User: The target is a PH domain-containing protein from Flavobacterium.

Target sequence: MNYSENHIFTYIVEFRGGTYCTQVHAENVEASISKWLDNIKKEKNEIMFLGDKTIHALECQINSPIYPPTQLDRLKNIWFLSLNSKSGSFSINIVKTSNS

Starting antibody Fv: VH: QVQLVQSGAEVKKPGASVKVSCKASGYTFKNDEINWMRQAPGQGLEWMGWILNYDGVTTYADKFQGRVTFTLDTSISTAYMELSRLRSDDTAVYYCAREKYIEGFGYDVIDIWGQGTLVTVSS VL: DVVMTQSPLSLPVTLGQPASISCRSSQSLLSIFGRNALHWYLQKPGQSPQLLIYLASIRDSGVPDRFSGSGSGTDFTLKISRVEAEDVGVYYCMQDLEEPYTFGQGTKLEIK

A model of the two together, with the target as the first chain:
């Protein structure tokens, strides 16, 4: 039986001039994206302009991965992802965070 | 007194371009989107796309992709729609409309329309 | 594309009587957060469209309470409890859940 290891991914997200940081647990960076979206949905009332149409646009892009996270050139454990929405772009830096 | 005021009627020949302006007043222009619709004589409404006033990102309906361009001049709270390579079946009233984020519902709704701009394309 | 189908397309109504307009979508308009992405507009003769009802059932500011909207998912109804002369025009339903935004064909309401 294969063992799946959970890692911590730190999301540093810029949206409409605000910066929103959170952490999620996932096997890999690709799997971490849906975990991040689940977190942001729970906070929808705390982030201005994070409405129904915006979340829908994020889900559509995540479920149809045209542009997977791009590992930053010559860096380890850091990826970039850009998503578009009704209310603006999401510029996302993802860092695999050490447990210690 | 939220208002969208559009430029006047235009008559064009096939193959030309038209640029319609939409000036907003009475609200914070950068918080909302501008949508563009058209209505051919005696016909229903057709959505052309939107532009986000915050950063100028656009979406165009597939039918108009490659012929339509939306732009902004935020210093005068004005949106523009330019339609190129005009054909006689582009004859229509063109509308701009505000899409407003309703904070209590977390939803964007088209609520205010401009008065319309008739564009006639005839040889 | 989401197809919006209105019925009837022509609606002659006696002044003071109720009116009802149906709008059906080719797919569910229920959003992730449980909102019905269905809106009603009235285009009076010679005017641009004006918002009446948004999110299926919410009246826009200044819209008389004789207008009401109901429905969920794929089937929606606009009702006018007592038609007045100023209600004449073409009524459109519109969905904005999916791009392109799409409109019904319109229902022309007239006083007979």
């Amino acid at each position: 039986m294969n063992y799946s290891e959970n890692h911590i991914f730190t999301y540093i997200v810029e949206f409409r001039g605000g910066t929103y940081c959170t952490q999620v647990h996932a096997e890999n960076v690709e799997a971490s994206i849906s975990k991040w979206l689940d977190n942001i949905k729970k906070e929808k009332n705390e982030i201005m302009f994070l409405g129904d149409k915006t979340i829908h646009a994020l889900e559509c892009q995540i479920n149809s991965p045209i542009y997977p996270p791009t590992q930053l050139d010559r860096l380890k454990n850091i990826w970039f992802l850009s998503l578009n929405s009704k209310s603006g772009s999401f510029s996302i830096n993802i860092v695999k965070t050490s447990n210690s | 007194q939220v208002q969208l005021v559009q430029s006047g009627a235009e008559v064009k020949k096939p193959g030309a371009s038209v640029k319609v302006s939409c000036k907003a007043s009475g609200y914070t222009f950068k918080n909302d989107e501008i949508n563009w619709m058209r209505q051919a004589p005696g016909q229903g409404l057709e959505w052309m796309g939107w532009i986000l006033n915050y950063d100028g990102v656009t979406t165009y309906a597939d039918k108009f992709q490659g012929r339509v361009t939306f732009t902004l001049d935020t210093s005068i709270s004005t949106a523009y729609m330019e339609l190129s390579r005009l054909r006689s079946d582009d004859t229509a009233v063109y509308y701009c409309a505000r899409e407003k984020y309703i904070e209590g519902f977390g939803y964007d709704v088209i609520d205010i329309w401009g008065q319309g701009t008739l564009v006639t394309v005839s040889s | 594309d989401v197809v919006m189908t209105q019925s009837p397309l022509s609606l002659p109504v006696t002044l003071g009587q109720p009116a009802s307009i149906s709008c059906r979508s080719s797919q569910s308009l229920l959003s992730i957060f449980g909102r019905n992405a269905l809106h009603w507009y009235l285009q009076k003769p010679g005017q641009s469209p004006q918002l009446l009802i948004y999110l299926a059932s919410i009246r826009d500011s200044g819209v008389p309470d004789r207008f009401s909207g109901s429905g969920s998912g794929t089937d929606f109804t606009l009702k006018i409890s007592r038609v007045e002369a100023e209600d004449v025009g073409v009524y459109y339903c519109m969905q904005d859940l999916e791009e392109p935004y799409t409109f019904g064909q319109g229902t022309k309401l007239e006083i007979k």

Model: All structures and binding outcomes here are computed predictions, not measurements.

User: With each chain numbered sequentially, H: and L: marking the antibody's heavy and light chains and target residues unprefixed, the first step is H:E99->K + H:Y101->L. What happens?

Model: H:E99 forms salt bridges with K53 and K86, while H:Y101 rests against M48, F49 and G51. The calculation strongly disfavors the pair and yields no reliable pose. A lysine facing two lysines probably repels them, though losing the ring may also matter.

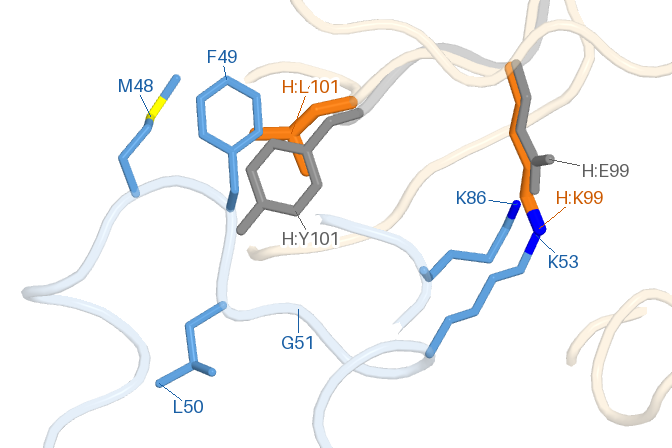
H:E99->K + H:Y101->L is overlaid on the parent's pose near M48, F49, K53 and K86, with old side chains gray, new ones orange and target residues blue. Each close-up shows one of several predicted models, with close polar atoms joined by dashes; the text follows the consensus of the predictions, so the two can differ.

User: What about H:L52->S + H:E99->Y?

Model: H:L52 touches S87, and H:E99 pairs with both lysines. This step is expected to reduce affinity relative to the parent, the best design so far. Serine hydrogen-bonds to the K86 backbone; tyrosine bonds to K53 and lies against both lysines. These contacts may not repay the lost charge pairing.

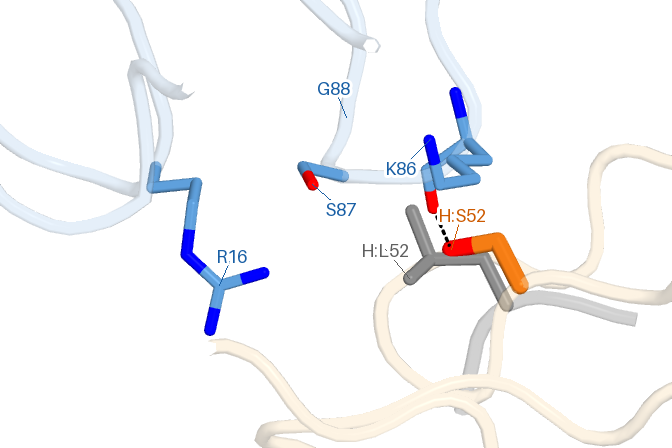
H:L52->S is shown near K86 and S87.

User: And L:E98->H?

Model: The glutamate hydrogen-bonds to target H56. Predicted affinity is essentially unchanged. Histidine finds no lasting contact, so that bond appears dispensable.

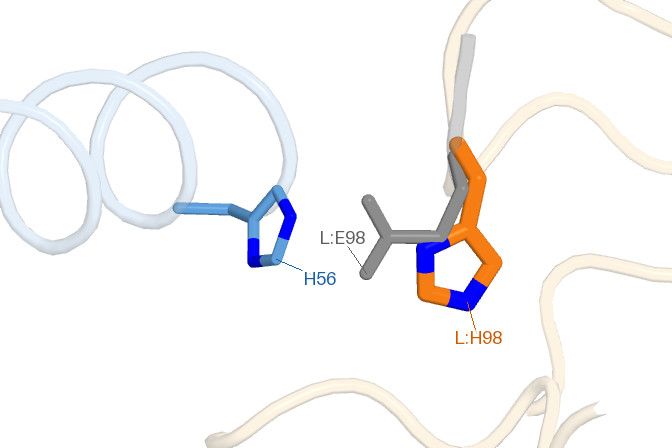
L:E98->H appears beside target H56.

User: How does H:Y107->E fare?

Model: The tyrosine lies against D52 and K53. Its replacement is expected to reduce affinity sharply. No dependable pose emerges, but lost ring packing and an acid near D52 are plausible causes.

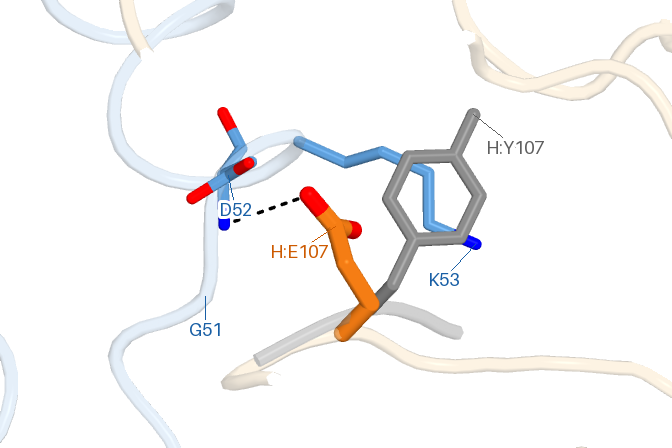
H:Y107->E is drawn with G51, D52 and K53.

User: What of H:E99->D + L:S31->T?

Model: H:E99 bridges K53 and K86, and L:S31 hydrogen-bonds to D52. The calculation is indifferent, so the parent stays. The shorter acid reaches only K86, but H:D108 now pairs with K53, perhaps compensating. Threonine keeps the D52 bond and adds packing.

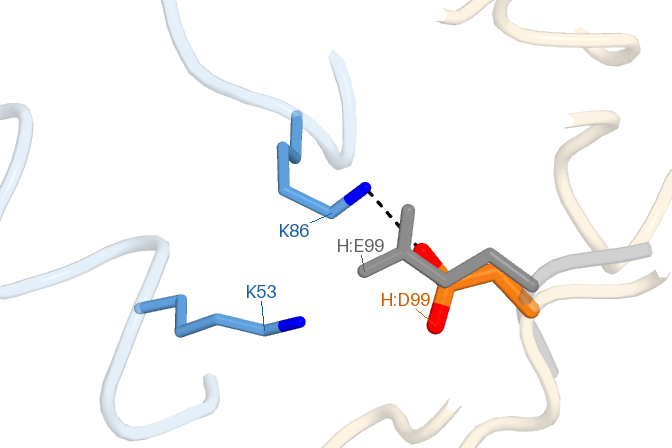
H:E99->D is shown with K53 and K86.

User: And H:G106->A?

Model: Glycine bonds to D52, backbone to backbone. Modelled binding stays about level. That bond needs no side chain and survives, while a new one from the L:I32 backbone to D52 brings no evident benefit.

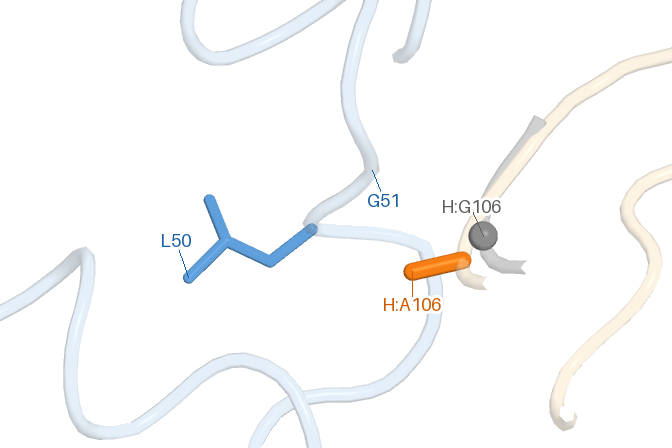
H:G106->A appears near L50 and G51.

User: What does H:Y107->D + L:F33->L do?

Model: H:Y107 contacts D52 and K53; L:F33 contacts K44, D52 and I55. The pair is disfavored by the calculation. Aspartate gains backbone bonds and a K53 salt bridge but sits near the like-charged D52. Leucine keeps the ring's partners and adds K41. Contacts also shift elsewhere, with L:S31 losing D52. Repulsion may contribute, though neither replacement is isolated.

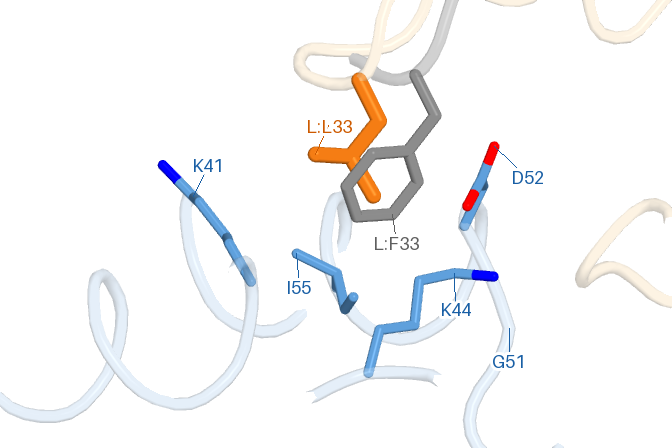
L:F33->L is drawn among K41, K44, D52 and I55.

User: And L:F33->Y?

Model: Phenylalanine sits against K44, D52 and I55. Expected affinity hardly moves. Tyrosine meets the same residues, suggesting that its hydroxyl is tolerated but adds little.

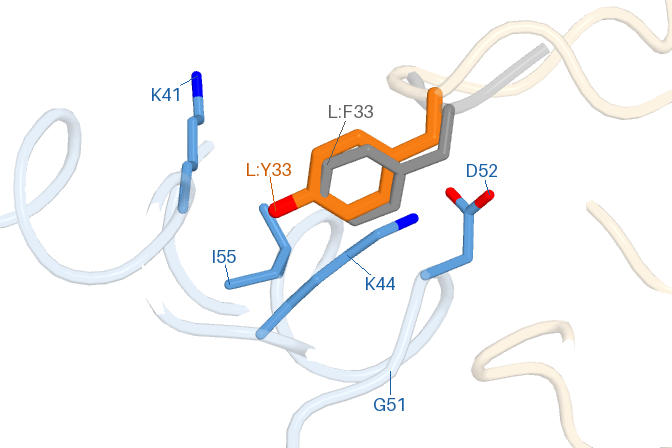
L:F33->Y is shown near K44, D52 and I55.

User: What about H:N31->D + L:D96->L?

Model: H:N31 touches F49, and L:D96 forms a salt bridge with K53. This step is heavily disfavored by the calculation, leaving the pose uncertain. Removing an acid from K53 is a likely cost, although a new charge beside F49 could also hurt.

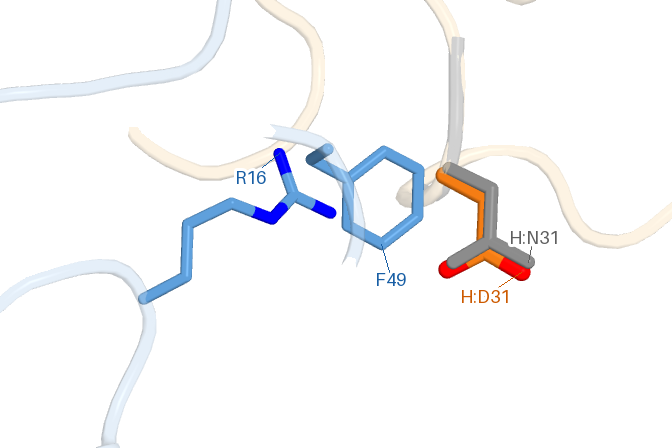
H:N31->D is overlaid on the parent's pose near R16 and F49.

User: And H:D108->T + L:R35->L?

Model: H:D108 rests on K53 and bonds to it through its own backbone, while L:R35 only grazes D52. Reduced affinity is expected. Without a trustworthy pose the cause is unclear, though both replacements remove charges near oppositely charged target residues.

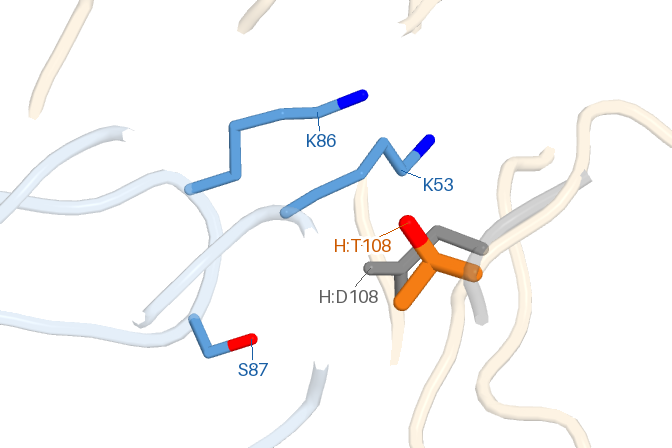
H:D108->T appears with K53, K86 and S87.

User: How does L:L97->Y fare?

Model: Leucine just brushes target H56. The replacement is favored by the calculation and joins the parent. Tyrosine makes equally little contact, so local packing does not explain the gain. Elsewhere, the H:F105 and H:G106 backbones bond to K44, H:D108 meets K86, and L:S31 releases D52. The effect may be indirect, through loop positioning.

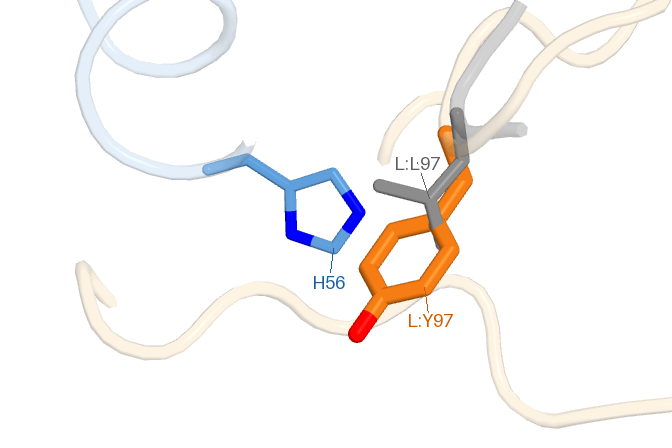
L:L97->Y is shown beside target H56.

User: What happens with H:E33->Y?

Model: The glutamate lies against K86 and forms a salt bridge with it. The calculation disfavors this step. Tyrosine bonds to S87 and the K86 backbone, but H:E99 loses its K86 packing, H:Y101 its G51 contact and H:F105 its K44 bond. The bulky ring may displace its neighbors.

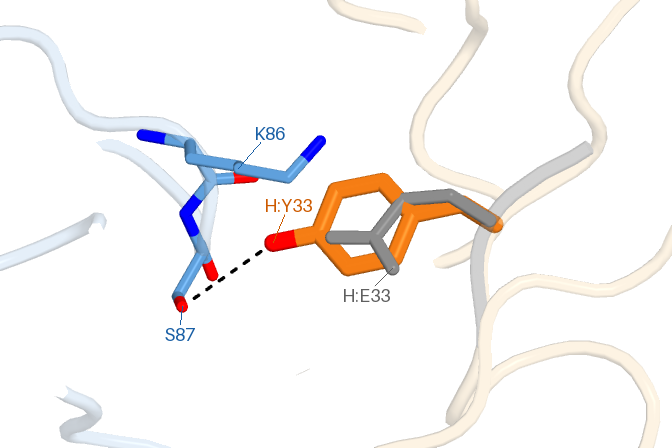
H:E33->Y is drawn with K86 and S87.

User: And H:E33->N + L:I32->E?

Model: In the current parent, H:E33 pairs with K86 and L:I32 touches K41. Together the replacements are expected to enhance affinity, and both carry forward. Asparagine bonds to the K86 backbone, and the new glutamate forms a salt bridge with K41, despite nearby E59. These gains may outweigh the lost K86 salt bridge, H:F105 bond and H:D108 packing on K53, but neither replacement can be credited alone.

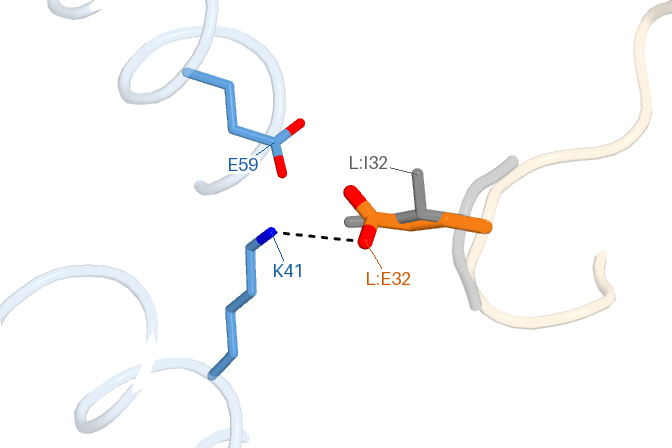
L:I32->E appears with K41 and E59.

User: What of H:E99->D + H:Y101->V?

Model: H:E99 still bridges both lysines, and H:Y101 covers M48, F49 and G51. A large reduction in affinity is expected, with no reliable pose. Since aspartate is tolerated in an earlier pairing, losing the ring is the likelier cause, though the parent differs.

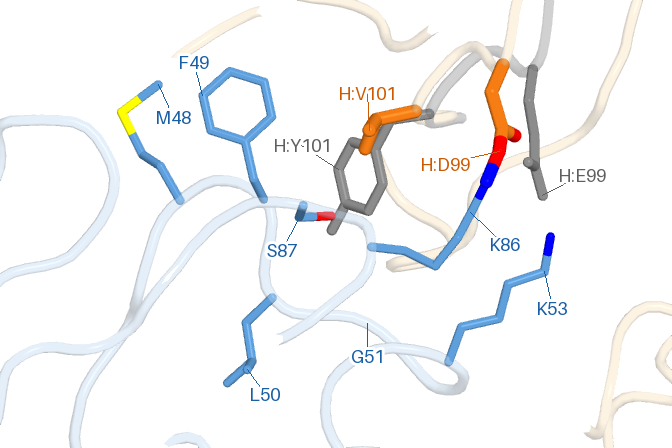
H:E99->D + H:Y101->V is shown near M48, F49, K53 and K86.

User: And H:G106->K + L:R35->K?

Model: The H:G106 backbone bonds to K44 and D52, while L:R35 pairs with D52 close to K44. The calculation shows no real preference, and the parent stands. H:K106 keeps the D52 bond and leans on K44 and N45, and L:K35 mimics the arginine. H:Y101 and H:E103 lose M48, possibly cancelling any gain.

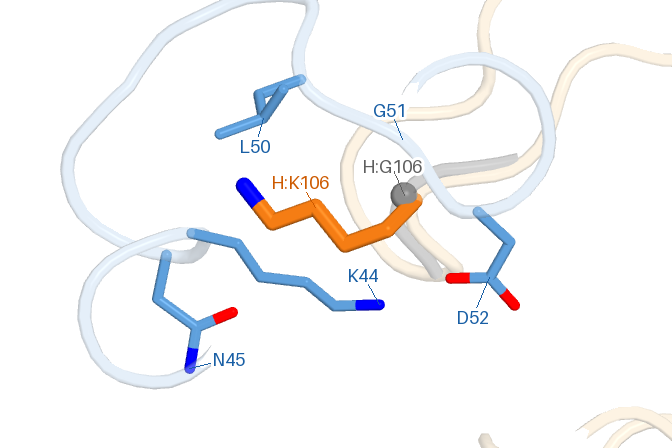
H:G106->K is drawn near K44, N45 and D52.

User: What does H:E103->V do?

Model: The glutamate rests on M48. Predicted binding is much the same. Valine also contacts methionine, so charge seems unnecessary here.

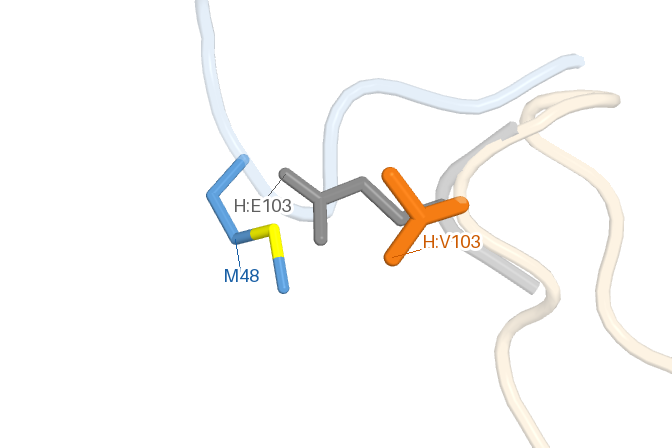
H:E103->V appears beside M48.

User: And H:L52->N?

Model: Leucine lies against K86 and S87. The calculation favors the replacement, which is kept. Asparagine hydrogen-bonds to both residues' backbones, and H:D55 gains contact with G88 and bonds to S89, while L:Y101 loses its K53 bond. An amide probably suits this exposed backbone better than a hydrocarbon does.

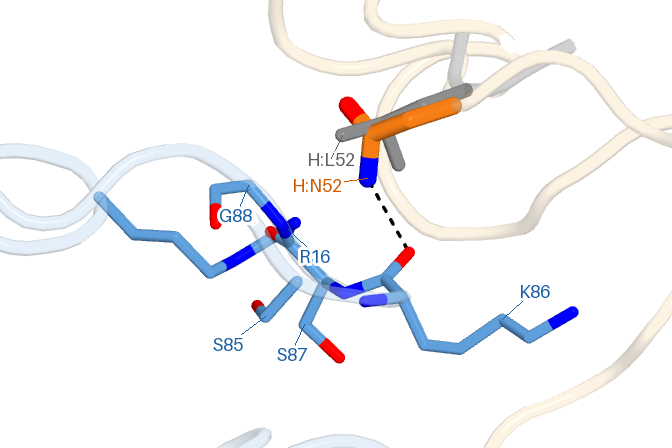
H:L52->N is shown with K86, S87 and G88.

User: Which design comes out best, and what does this target want?

Model: The best carries H:E33->N + H:L52->N + L:I32->E + L:L97->Y. It is strongly favored over the start by the calculation, with a confidently modelled interface.

Final sequence: VH: QVQLVQSGAEVKKPGASVKVSCKASGYTFKNDNINWMRQAPGQGLEWMGWINNYDGVTTYADKFQGRVTFTLDTSISTAYMELSRLRSDDTAVYYCAREKYIEGFGYDVIDIWGQGTLVTVSS VL: DVVMTQSPLSLPVTLGQPASISCRSSQSLLSEFGRNALHWYLQKPGQSPQLLIYLASIRDSGVPDRFSGSGSGTDFTLKISRVEAEDVGVYYCMQDYEEPYTFGQGTKLEIK

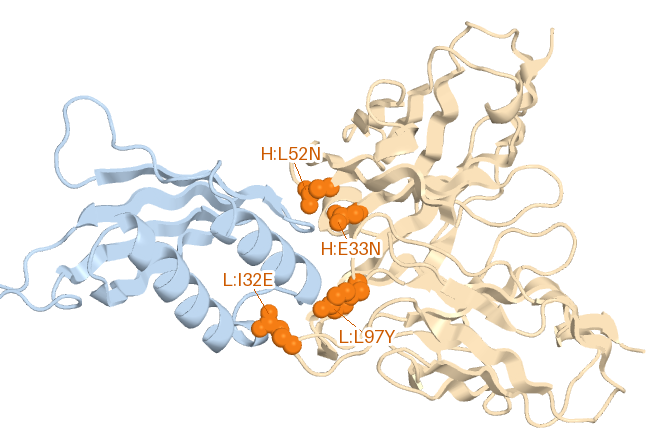
The whole complex shows the target in pale blue and the binder in pale orange, with side chains that differ from the start as orange spheres.

The predictions favor acids at H:99 and L:96 facing the K53 and K86 patch, and aromatic rings at H:101 over M48 and F49 and at H:107 against D52 and K53. Of these, only H:107 is tested alone. They also favor asparagine at H:52 for the backbone of the K86 loop, tyrosine at L:97, and asparagine at H:33 combined with glutamate at L:32 near K41.

L:98, L:33, H:103 and H:106 appear to tolerate some variation. The predictions argue against an acid at H:107 or a bulky ring at H:33 and, from paired steps, against shrinking H:Y101, removing the acids around K53, or neutralizing H:D108 and L:R35 together.